# Editing an antibody Fv against ribosomal protein uL24

The target was bacterial uL24, a protein of the large ribosomal subunit.

Target sequence: MKKIKIKKDDQVLVIAGKDKGKKGNVIRVITSKNQAVVEGVNISTRHIKARPGVSQTGIVKGESPIHISNLLLVDPETGKSGRAYKKKLEDGSKVRMVKSGRR

The binder was an antibody Fv with a heavy chain (HC) and a light chain (LC), each numbered sequentially.

Starting design: VH: QVHLEESGGGLVKPGGSLRLSCVASGFTFSKYDMSWIRQAPGKGLEWLSYIFSTGYEISNADSMKGRFTISRDNARSSLYLQVHSLRVEDTAVYYCARNDDGDDYDNAWVDHWGQGTLVTVSS VL: QSALTQPPSASGTPGQRVTISCSGSSSNIGASYVHWYQQLPGTAPKLLIYSNNERPSGVPDRFSGSRSGTSASLAISGLRSEDEADYYCAAKDISRSVWVFGTGTKVTVL

Computed backbone of the complex, before any changes:
């Protein structure tokens, strides 16, 4: 079973592509494809023409998935961005941490 | 309290079409993915279609491609299923379903179901 | 659309423990979380267990779930007459990008 270290509600930084430098909250994760959907990132537009049986027509905008290799986790406490890793606390629980550029 | 109310079922001849509707209340509809799921009489559950909260992405079961069109109107808190070219084997109760994906879309589940609307396809 | 395999029926007397198996493959149960739904006679299904072993609010702790390899199990301890229902497992099949349900198990309280 695949696992990725980016989770829903994480703040992430886009590090490549047209949205490089943007920050946004993860709306959802698609683990099987190593993708995430990030609020305000990779917005695409579709035109839906009127036709029988379609209840909504016109222009629909939405965030398209982006590969997690284009994302870094933003530490909510420090504001620094980096790769996520898990650190085991003394009580046996695990927390996600942000790996600084020095590590 | 989450409430999902389906309508639009009924008796139809083979080859006919129906538009099923589901009106949602008790939650912010635009924040939730939605599904249609059906159950033939005396049979098990079958997932038909899944639509993202924005309406942008849609996933359909292979058996339903080309005949089913899922859509949503977030302003009216409504989910729709247009079914064409109905066959006798499409006779089923059709459920409106609210999805929750927790941390991961690939692990989504249904956290609330409507009461269902019966579609009967008979010659 | 393929289905996950469940026994068609299971039974017990009040107070007994009943288990329901759910068999799948490496592309569904082996790759994604398993959820369970209860369907009382004449009603819509309702969520019973999600994410393998999590209970939503209002589901008593006598219902428990587990997942191992390509199989999952629902256990009902302290069986009661109101538990007489159909039970369905569900998971996503990652290789096919579809959600699949189990074949269903009718639980009878003797």
């Amino acid at each position: 079973m695949k696992k990725i270290k980016i989770k829903k509600d994480d703040q992430v930084l886009v590090i490549a592509g047209k949205d490089k430098g943007k920050k946004g909250n993860v709306i959802r994760v698609i683990t099987s494809k190593n993708q995430a959907v990030v609020e305000g990132v990779n917005i695409s537009t579709r035109h839906i023409k009127a036709r029988p049986g379609v209840s909504q027509t016109g222009i629909v905008k939405g965030e398209s998935p982006i590969h997690i290799s284009n994302l870094l986790l933003v530490d909510p406490e420090t504001g620094k961005s980096g790769r996520a890793y898990k650190k085991k606390l003394e009580d046996g629980s695990k927390v996600r941490m942000v790996k600084s550029g020095r590590r | 309290q989450v409430h999902l109310e389906e309508s639009g079922g009924g008796l139809v001849k083979p080859g006919g079409s129906l538009r099923l509707s589901c009106v949602a209340s008790g939650f912010t509809f635009s924040k939730y993915d939605m599904s249609w799921i059906r159950q033939a009489p005396g049979k098990g559950l079958e997932w038909l279609s899944y639509i993202f909260s924005t309406g942008y992405e849609i996933s359909n079961a292979d058996s339903m491609k080309g005949r089913f069109t899922i859509s949503r109107d977030n302003a009216r808190s409504s989910l729709y299923l247009q079914v064409h070219s109905l066959r006798v084997e499409d006779t089923a109760v059709y459920y409106c379903a609210r999805n929750d994906d927790g941390d991961d879309y690939d692990n989504a589940w249904v956290d609330h179901w409507g009461q269902g609307t019966l579609v009967t396809v008979s010659s | 659309q393929s289905a996950l395999t469940q026994p068609p029926s299971a039974s017990g007397t009040p107070g007994q423990r009943v288990t329901i198996s759910c068999s799948g493959s490496s592309s569904n149960i082996g790759a994604s979380y398993v959820h369970w739904y209860q369907q009382l006679p004449g009603t819509a299904p309702k969520l019973l267990i999600y994410s393998n072993n999590e209970r939503p609010s209002g589901v008593p702790d006598r219902f428990s779930g587990s997942r191992s390899g390509t199989s999952a199990s629902l256990a009902i301890s302290g069986l009661r007459s109101e538990d007489e229902a159909d039970y369905y497992c569900a998971a996503k099949d990652i290789s096919r990008s579809v959600w699949v349900f189990g074949t269903g198990t009718k639980v009878t309280v003797l």

The site on the target ran from strand residues Arg28 to Ile30 into a helix at Thr31 and Ser32. It also included a strand surface around Arg46 and Gly62, the loop around Ser55, and Met1. All structures and binding changes described here were computational predictions, not experimental observations.

## Trial 1: HC Tyr56Arg

Predicted affinity fell. HC Tyr56, in CDR-H2, had rested against target Ser44, Arg46 and Gly62, with hydrogen bonds to Arg46 and Ser64. The variant could not be placed reliably, but a positive charge beside target Arg46 was plausibly repelled.

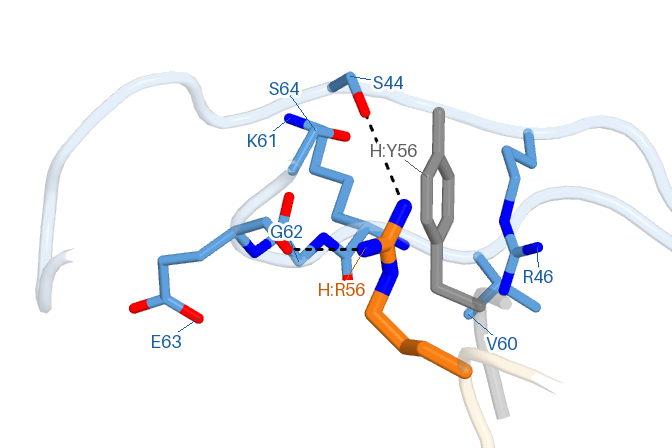
HC Tyr56Arg near target Ser44, Arg46 and Gly62, with the old side chain gray, the new one orange and target residues blue. In every panel, a dashed line is a polar contact in that particular model; the discussion ignores those that don't recur across predictions.

## Trial 2: HC Phe52Gly

This edit was expected to hurt. The CDR-H2 ring had lain against target Arg28, and glycine left no side chain to cover it. No dependable model of the complex emerged.

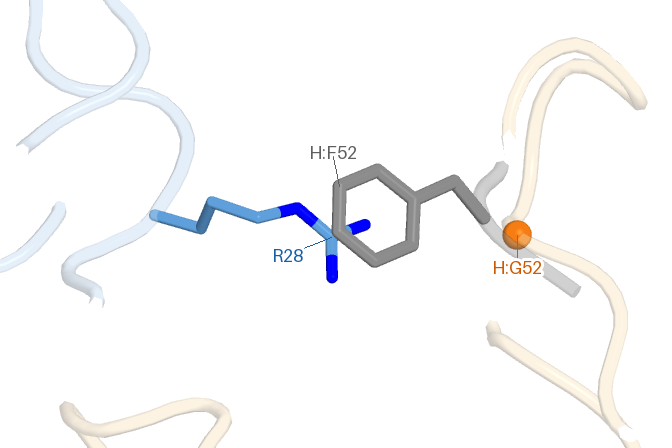
HC Phe52Gly beside target Arg28.

## Trial 3: HC Asp106Met

Predicted affinity dropped. HC Asp106, in CDR-H3, had hydrogen-bonded to the backbone of target Thr31 and Ser32 and to the Ser32 side chain. Methionine is a poor substitute for such polar contacts, though its placement was uncertain.

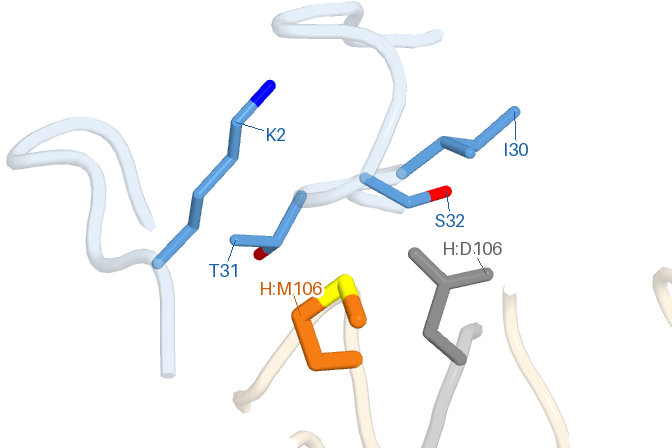
HC Asp106Met overlaid on the earlier pose, near target Ile30, Thr31 and Ser32.

## Trial 4: HC Asp106Glu/LC Gly30Ser

Together these edits lowered predicted affinity. Glutamate kept the charge but may have overreached target Thr31 and Ser32. LC Gly30, in CDR-L1, had only grazed target Met1. The binding mode was unresolved, and neither edit could be blamed alone.

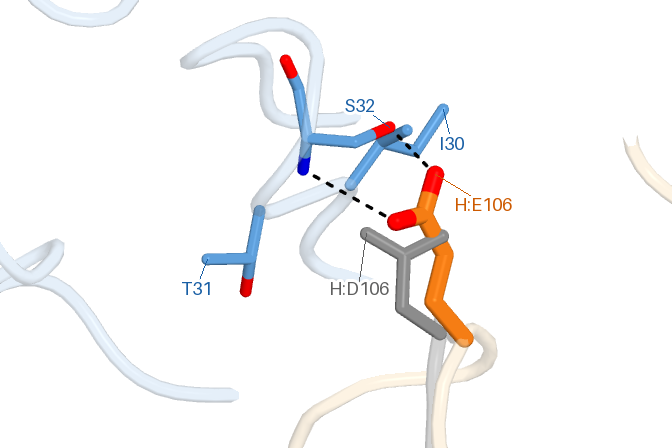
HC Asp106Glu near target Ile30, Thr31 and Ser32.

## Trial 5: HC Glu57Met

Predicted affinity rose, and the edit was carried forward. HC Glu57, in CDR-H2, had brushed target Arg46 and Pro65, while methionine brushed only Arg46. HC Tyr56 also lost a hydrogen bond to that arginine. These contacts did not explain the gain.

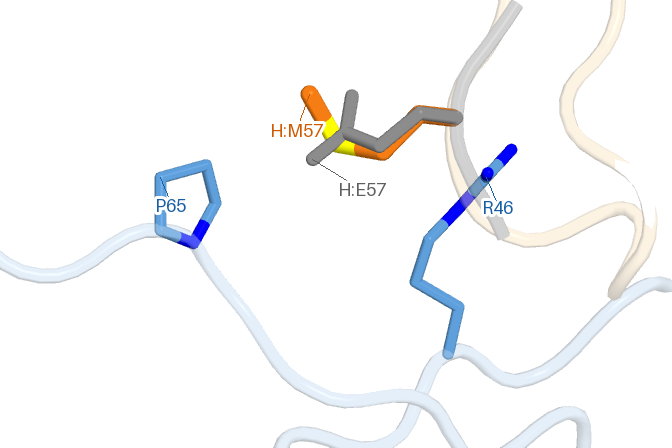
HC Glu57Met near target Arg46 and Pro65.

## Trial 6: HC Asp104Thr

Predicted affinity held about level, so the edit was not kept. At this CDR-H3 position, threonine preserved the hydrogen bonds to the backbone and side chain of target Thr31, and replaced packing against Val29 with a bond to its backbone. HC Asp101 gained a salt bridge to target Lys8, and HC Tyr105 reached target Arg28. A short polar group appeared sufficient, even without charge.

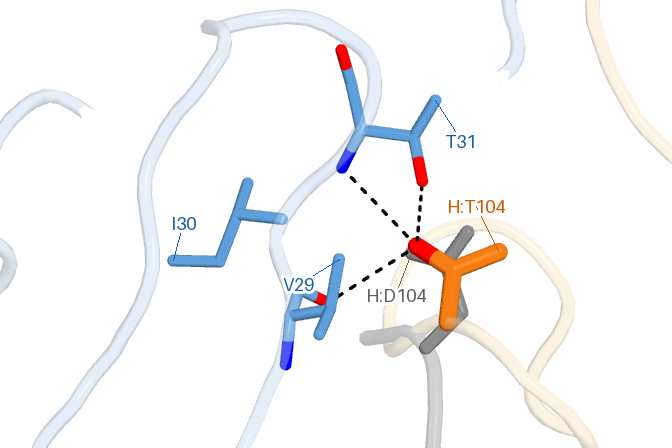
HC Asp104Thr beside target Val29, Ile30 and Thr31.

## Trial 7: HC Asp33Asn/HC Asp106Gly

The pair was expected to hurt badly. Asparagine removed the charge behind the CDR-H1 salt bridge to target Arg28, and glycine removed the carboxylate facing target Thr31 and Ser32. Either loss could have mattered, and no trustworthy pose was found.

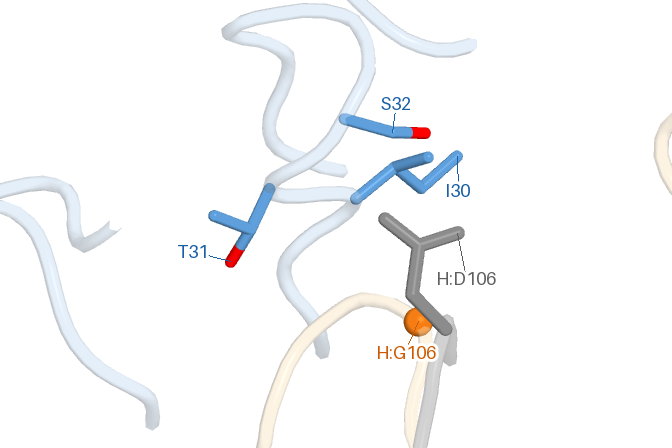
HC Asp106Gly overlaid on the earlier pose, near target Ile30, Thr31 and Ser32.

## Trial 8: HC Asp103Met/LC Ser32Phe

Predicted affinity declined. In CDR-H3, HC Asp103 had formed a salt bridge with target Lys8, whereas methionine leaned on target Lys7. In CDR-L1, LC Ser32 had skimmed target Met1, while phenylalanine met target Ser32. The lost charge pair or the added bulk could have been responsible.

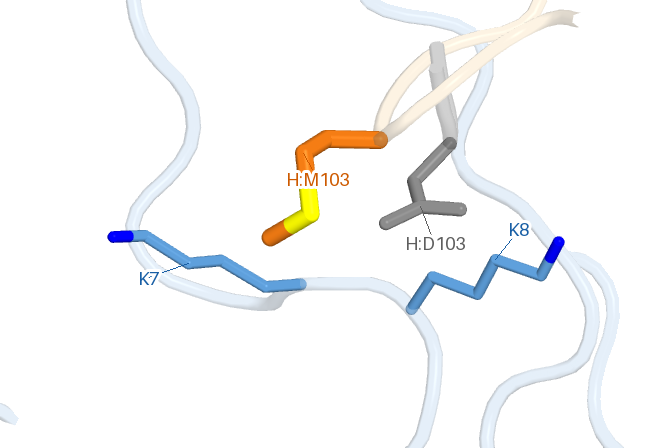
HC Asp103Met near target Lys7 and Lys8.

## Trial 9: HC Asp106Arg

A steep fall in predicted affinity followed. Although the pose was uncertain, arginine is long and donates hydrogen bonds, probably a poor match for the backbone of target Thr31 and Ser32, where aspartate had accepted them.

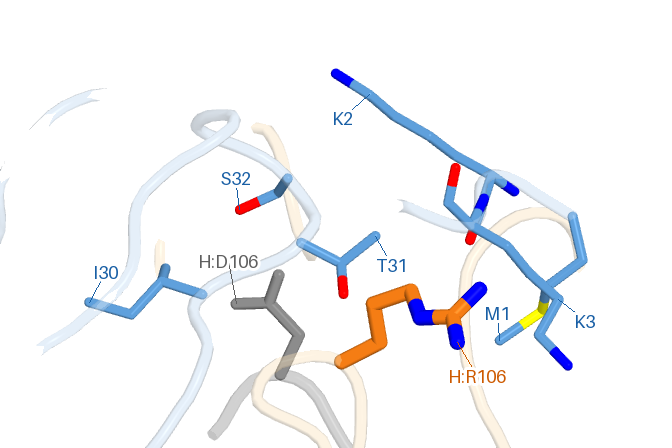
HC Asp106Arg overlaid on the earlier pose, near target Met1 to Lys3 and Ile30 to Ser32.

## Trial 10: HC Asp106Ile

Predicted affinity fell sharply, with no reliable pose. Isoleucine's branched hydrocarbon could not reproduce the hydrogen bonds to target Thr31 and Ser32. Taken with the earlier variants, this suggested a need for both aspartate's short reach and its acceptor oxygens.

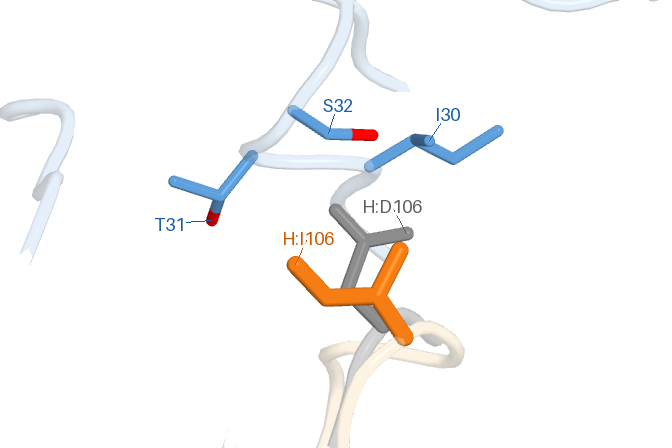
HC Asp106Ile overlaid on the earlier pose, near target Ile30, Thr31 and Ser32.

## Trial 11: HC Tyr56Phe

The edit was expected to make little difference and was set aside. Phenylalanine lost the hydrogen bond to target Ser64 but kept the backbone bond to Arg46. Its ring stayed against target Ser44, Arg46 and Gly62, trading Thr45 and Val60 for Lys61 and Glu63. The hydroxyl therefore seemed dispensable.

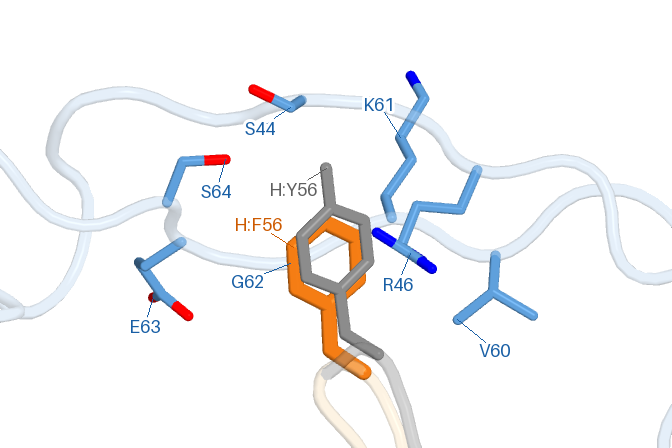
HC Tyr56Phe among target Ser44, Arg46 and Val60 to Ser64.

## Trial 12: HC Phe52Trp/HC Tyr56Gln

Predicted affinity improved, and both edits joined HC Glu57Met in the best design so far. Where phenylalanine had contacted only target Arg28, the larger tryptophan also covered Ile30, Val37 and Pro65, a nonpolar patch suited to an indole ring. Glutamine gave up much of tyrosine's packing but hydrogen-bonded to target Ser44 and the Gly62 backbone. This trial alone could not divide the credit.

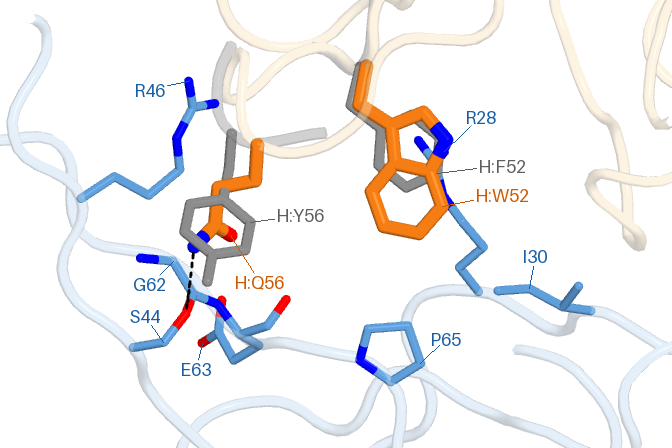
HC Phe52Trp/HC Tyr56Gln near target Arg28, Ile30, Ser44, Arg46, Gly62 and Pro65.

## Trial 13: HC Trp52Phe

The reversion was expected to hurt greatly. Phenylalanine reached target Arg28 and Ile30 but not Val37 or Pro65. Target Arg28 also lost a salt bridge with HC Asp101 and contact with HC Tyr105. Because HC Gln56 remained, the comparison pointed to tryptophan as the source of the preceding gain.

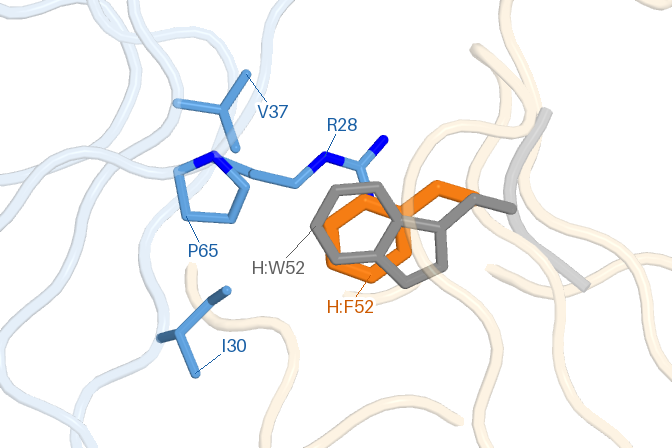
HC Trp52Phe near target Arg28, Ile30, Val37 and Pro65.

## Trial 14: LC Ser32Tyr

Predicted affinity plunged. Serine had made only glancing contact with target Met1, and the tyrosine variant could not be positioned with confidence. Crowding by a large ring was a possible cause, consistent with the earlier pair containing LC Ser32Phe.

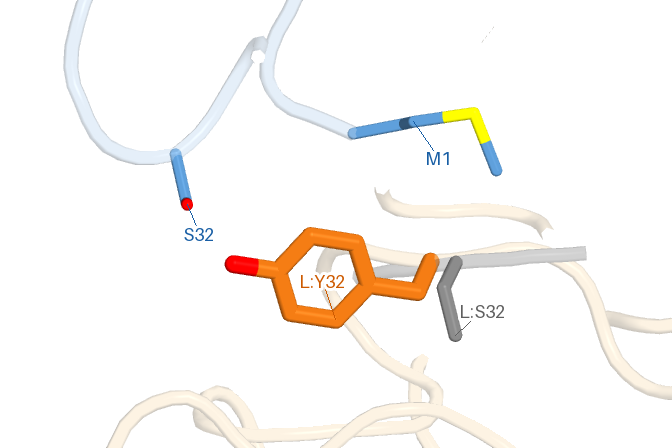
LC Ser32Tyr near target Met1 and Ser32.

## Trial 15: HC Asp104Gln

This edit brought a large fall in predicted affinity and left the pose undetermined. Aspartate had hydrogen-bonded to target Thr31. Since neutral threonine had been tolerated earlier, glutamine's length was a likelier problem than the missing charge.

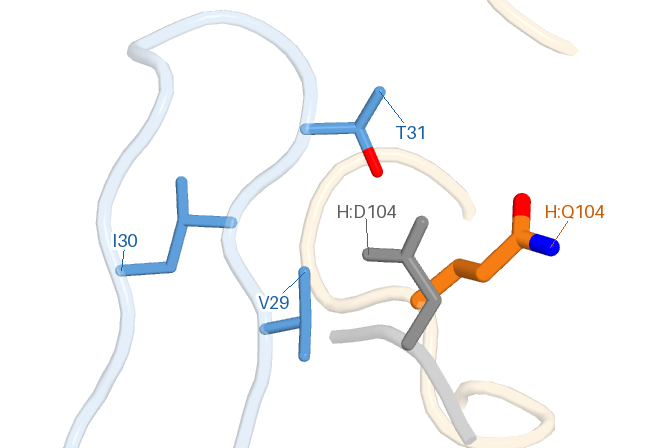
HC Asp104Gln near target Val29, Ile30 and Thr31.

## Trial 16: HC Thr54Val

Predicted affinity fell a long way. This CDR-H2 threonine had lightly touched target Val60, and valine did the same while also grazing Lys61 and Gly62. Such faint contacts did not account for the loss, though the hydroxyl may have supported the loop's shape.

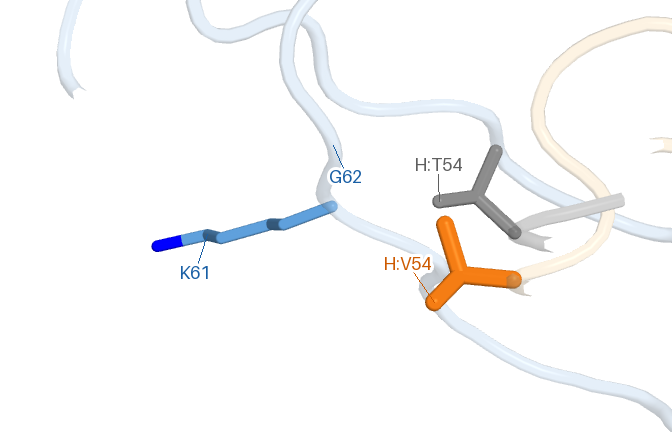
HC Thr54Val near target Lys61 and Gly62.

## Trial 17: HC Gln56Leu

The edit was expected to help and was kept. Leucine gave up the hydrogen bonds to target Ser44 and Gly62 and nestled against Arg46, Val60 and Gly62. As the aromatic variants had suggested, this surface seemed to reward nonpolar packing more than side-chain hydrogen bonds.

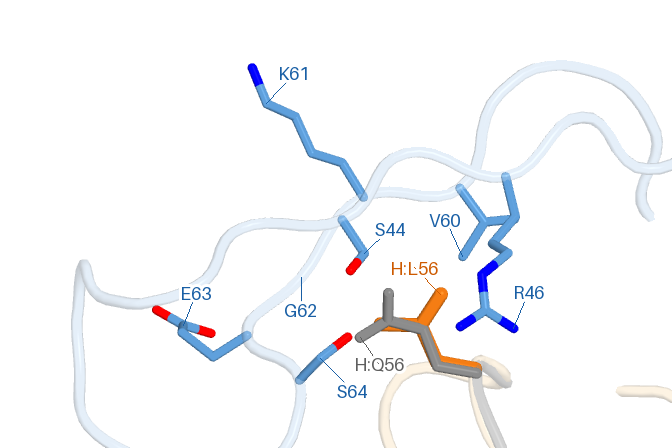
HC Gln56Leu among target Ser44, Arg46 and Val60 to Ser64.

## The final design

The best design overall carried HC Phe52Trp/HC Tyr56Leu/HC Glu57Met, all in CDR-H2. Its predicted affinity was far above that of the starting design, and its interface was modelled with moderate confidence.

Final design: VH: QVHLEESGGGLVKPGGSLRLSCVASGFTFSKYDMSWIRQAPGKGLEWLSYIWSTGLMISNADSMKGRFTISRDNARSSLYLQVHSLRVEDTAVYYCARNDDGDDYDNAWVDHWGQGTLVTVSS VL: QSALTQPPSASGTPGQRVTISCSGSSSNIGASYVHWYQQLPGTAPKLLIYSNNERPSGVPDRFSGSRSGTSASLAISGLRSEDEADYYCAAKDISRSVWVFGTGTKVTVL

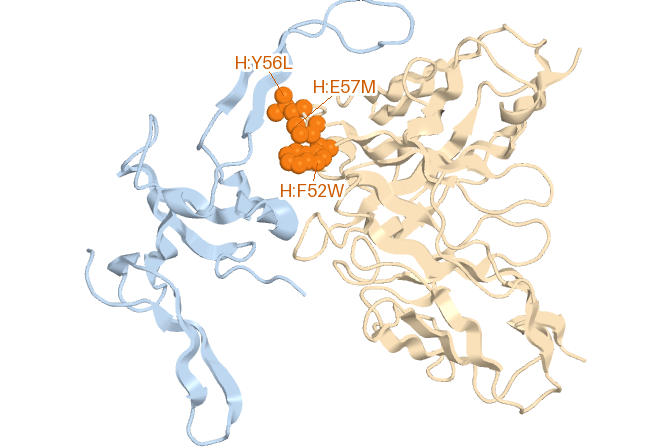
The final complex, with the target pale blue, the binder pale orange and side chains that differ from the start as orange spheres.

## What the predictions favored

In CDR-H2, the predictions favored tryptophan at HC 52, spanning target Arg28, Ile30, Val37 and Pro65, and an uncharged, nonpolar side chain such as leucine at HC 56, against target Arg46, Val60 and Gly62. They also preferred methionine at HC 57 and threonine at HC 54, for reasons the contacts left open.

At target Thr31 and Ser32, they favored short hydrogen-bonding side chains: aspartate at HC 106, and aspartate or threonine at HC 104. HC Asp33 and HC Asp101 paired with target Arg28, and HC Tyr105 lay along target Arg28 to Ile30, although none of these was edited on its own.

The changes to avoid, by these predictions, were a smaller side chain at HC 52, a positive charge at HC 56, a longer side chain at HC 104, replacement of HC Asp106 and a bulky aromatic at LC 32.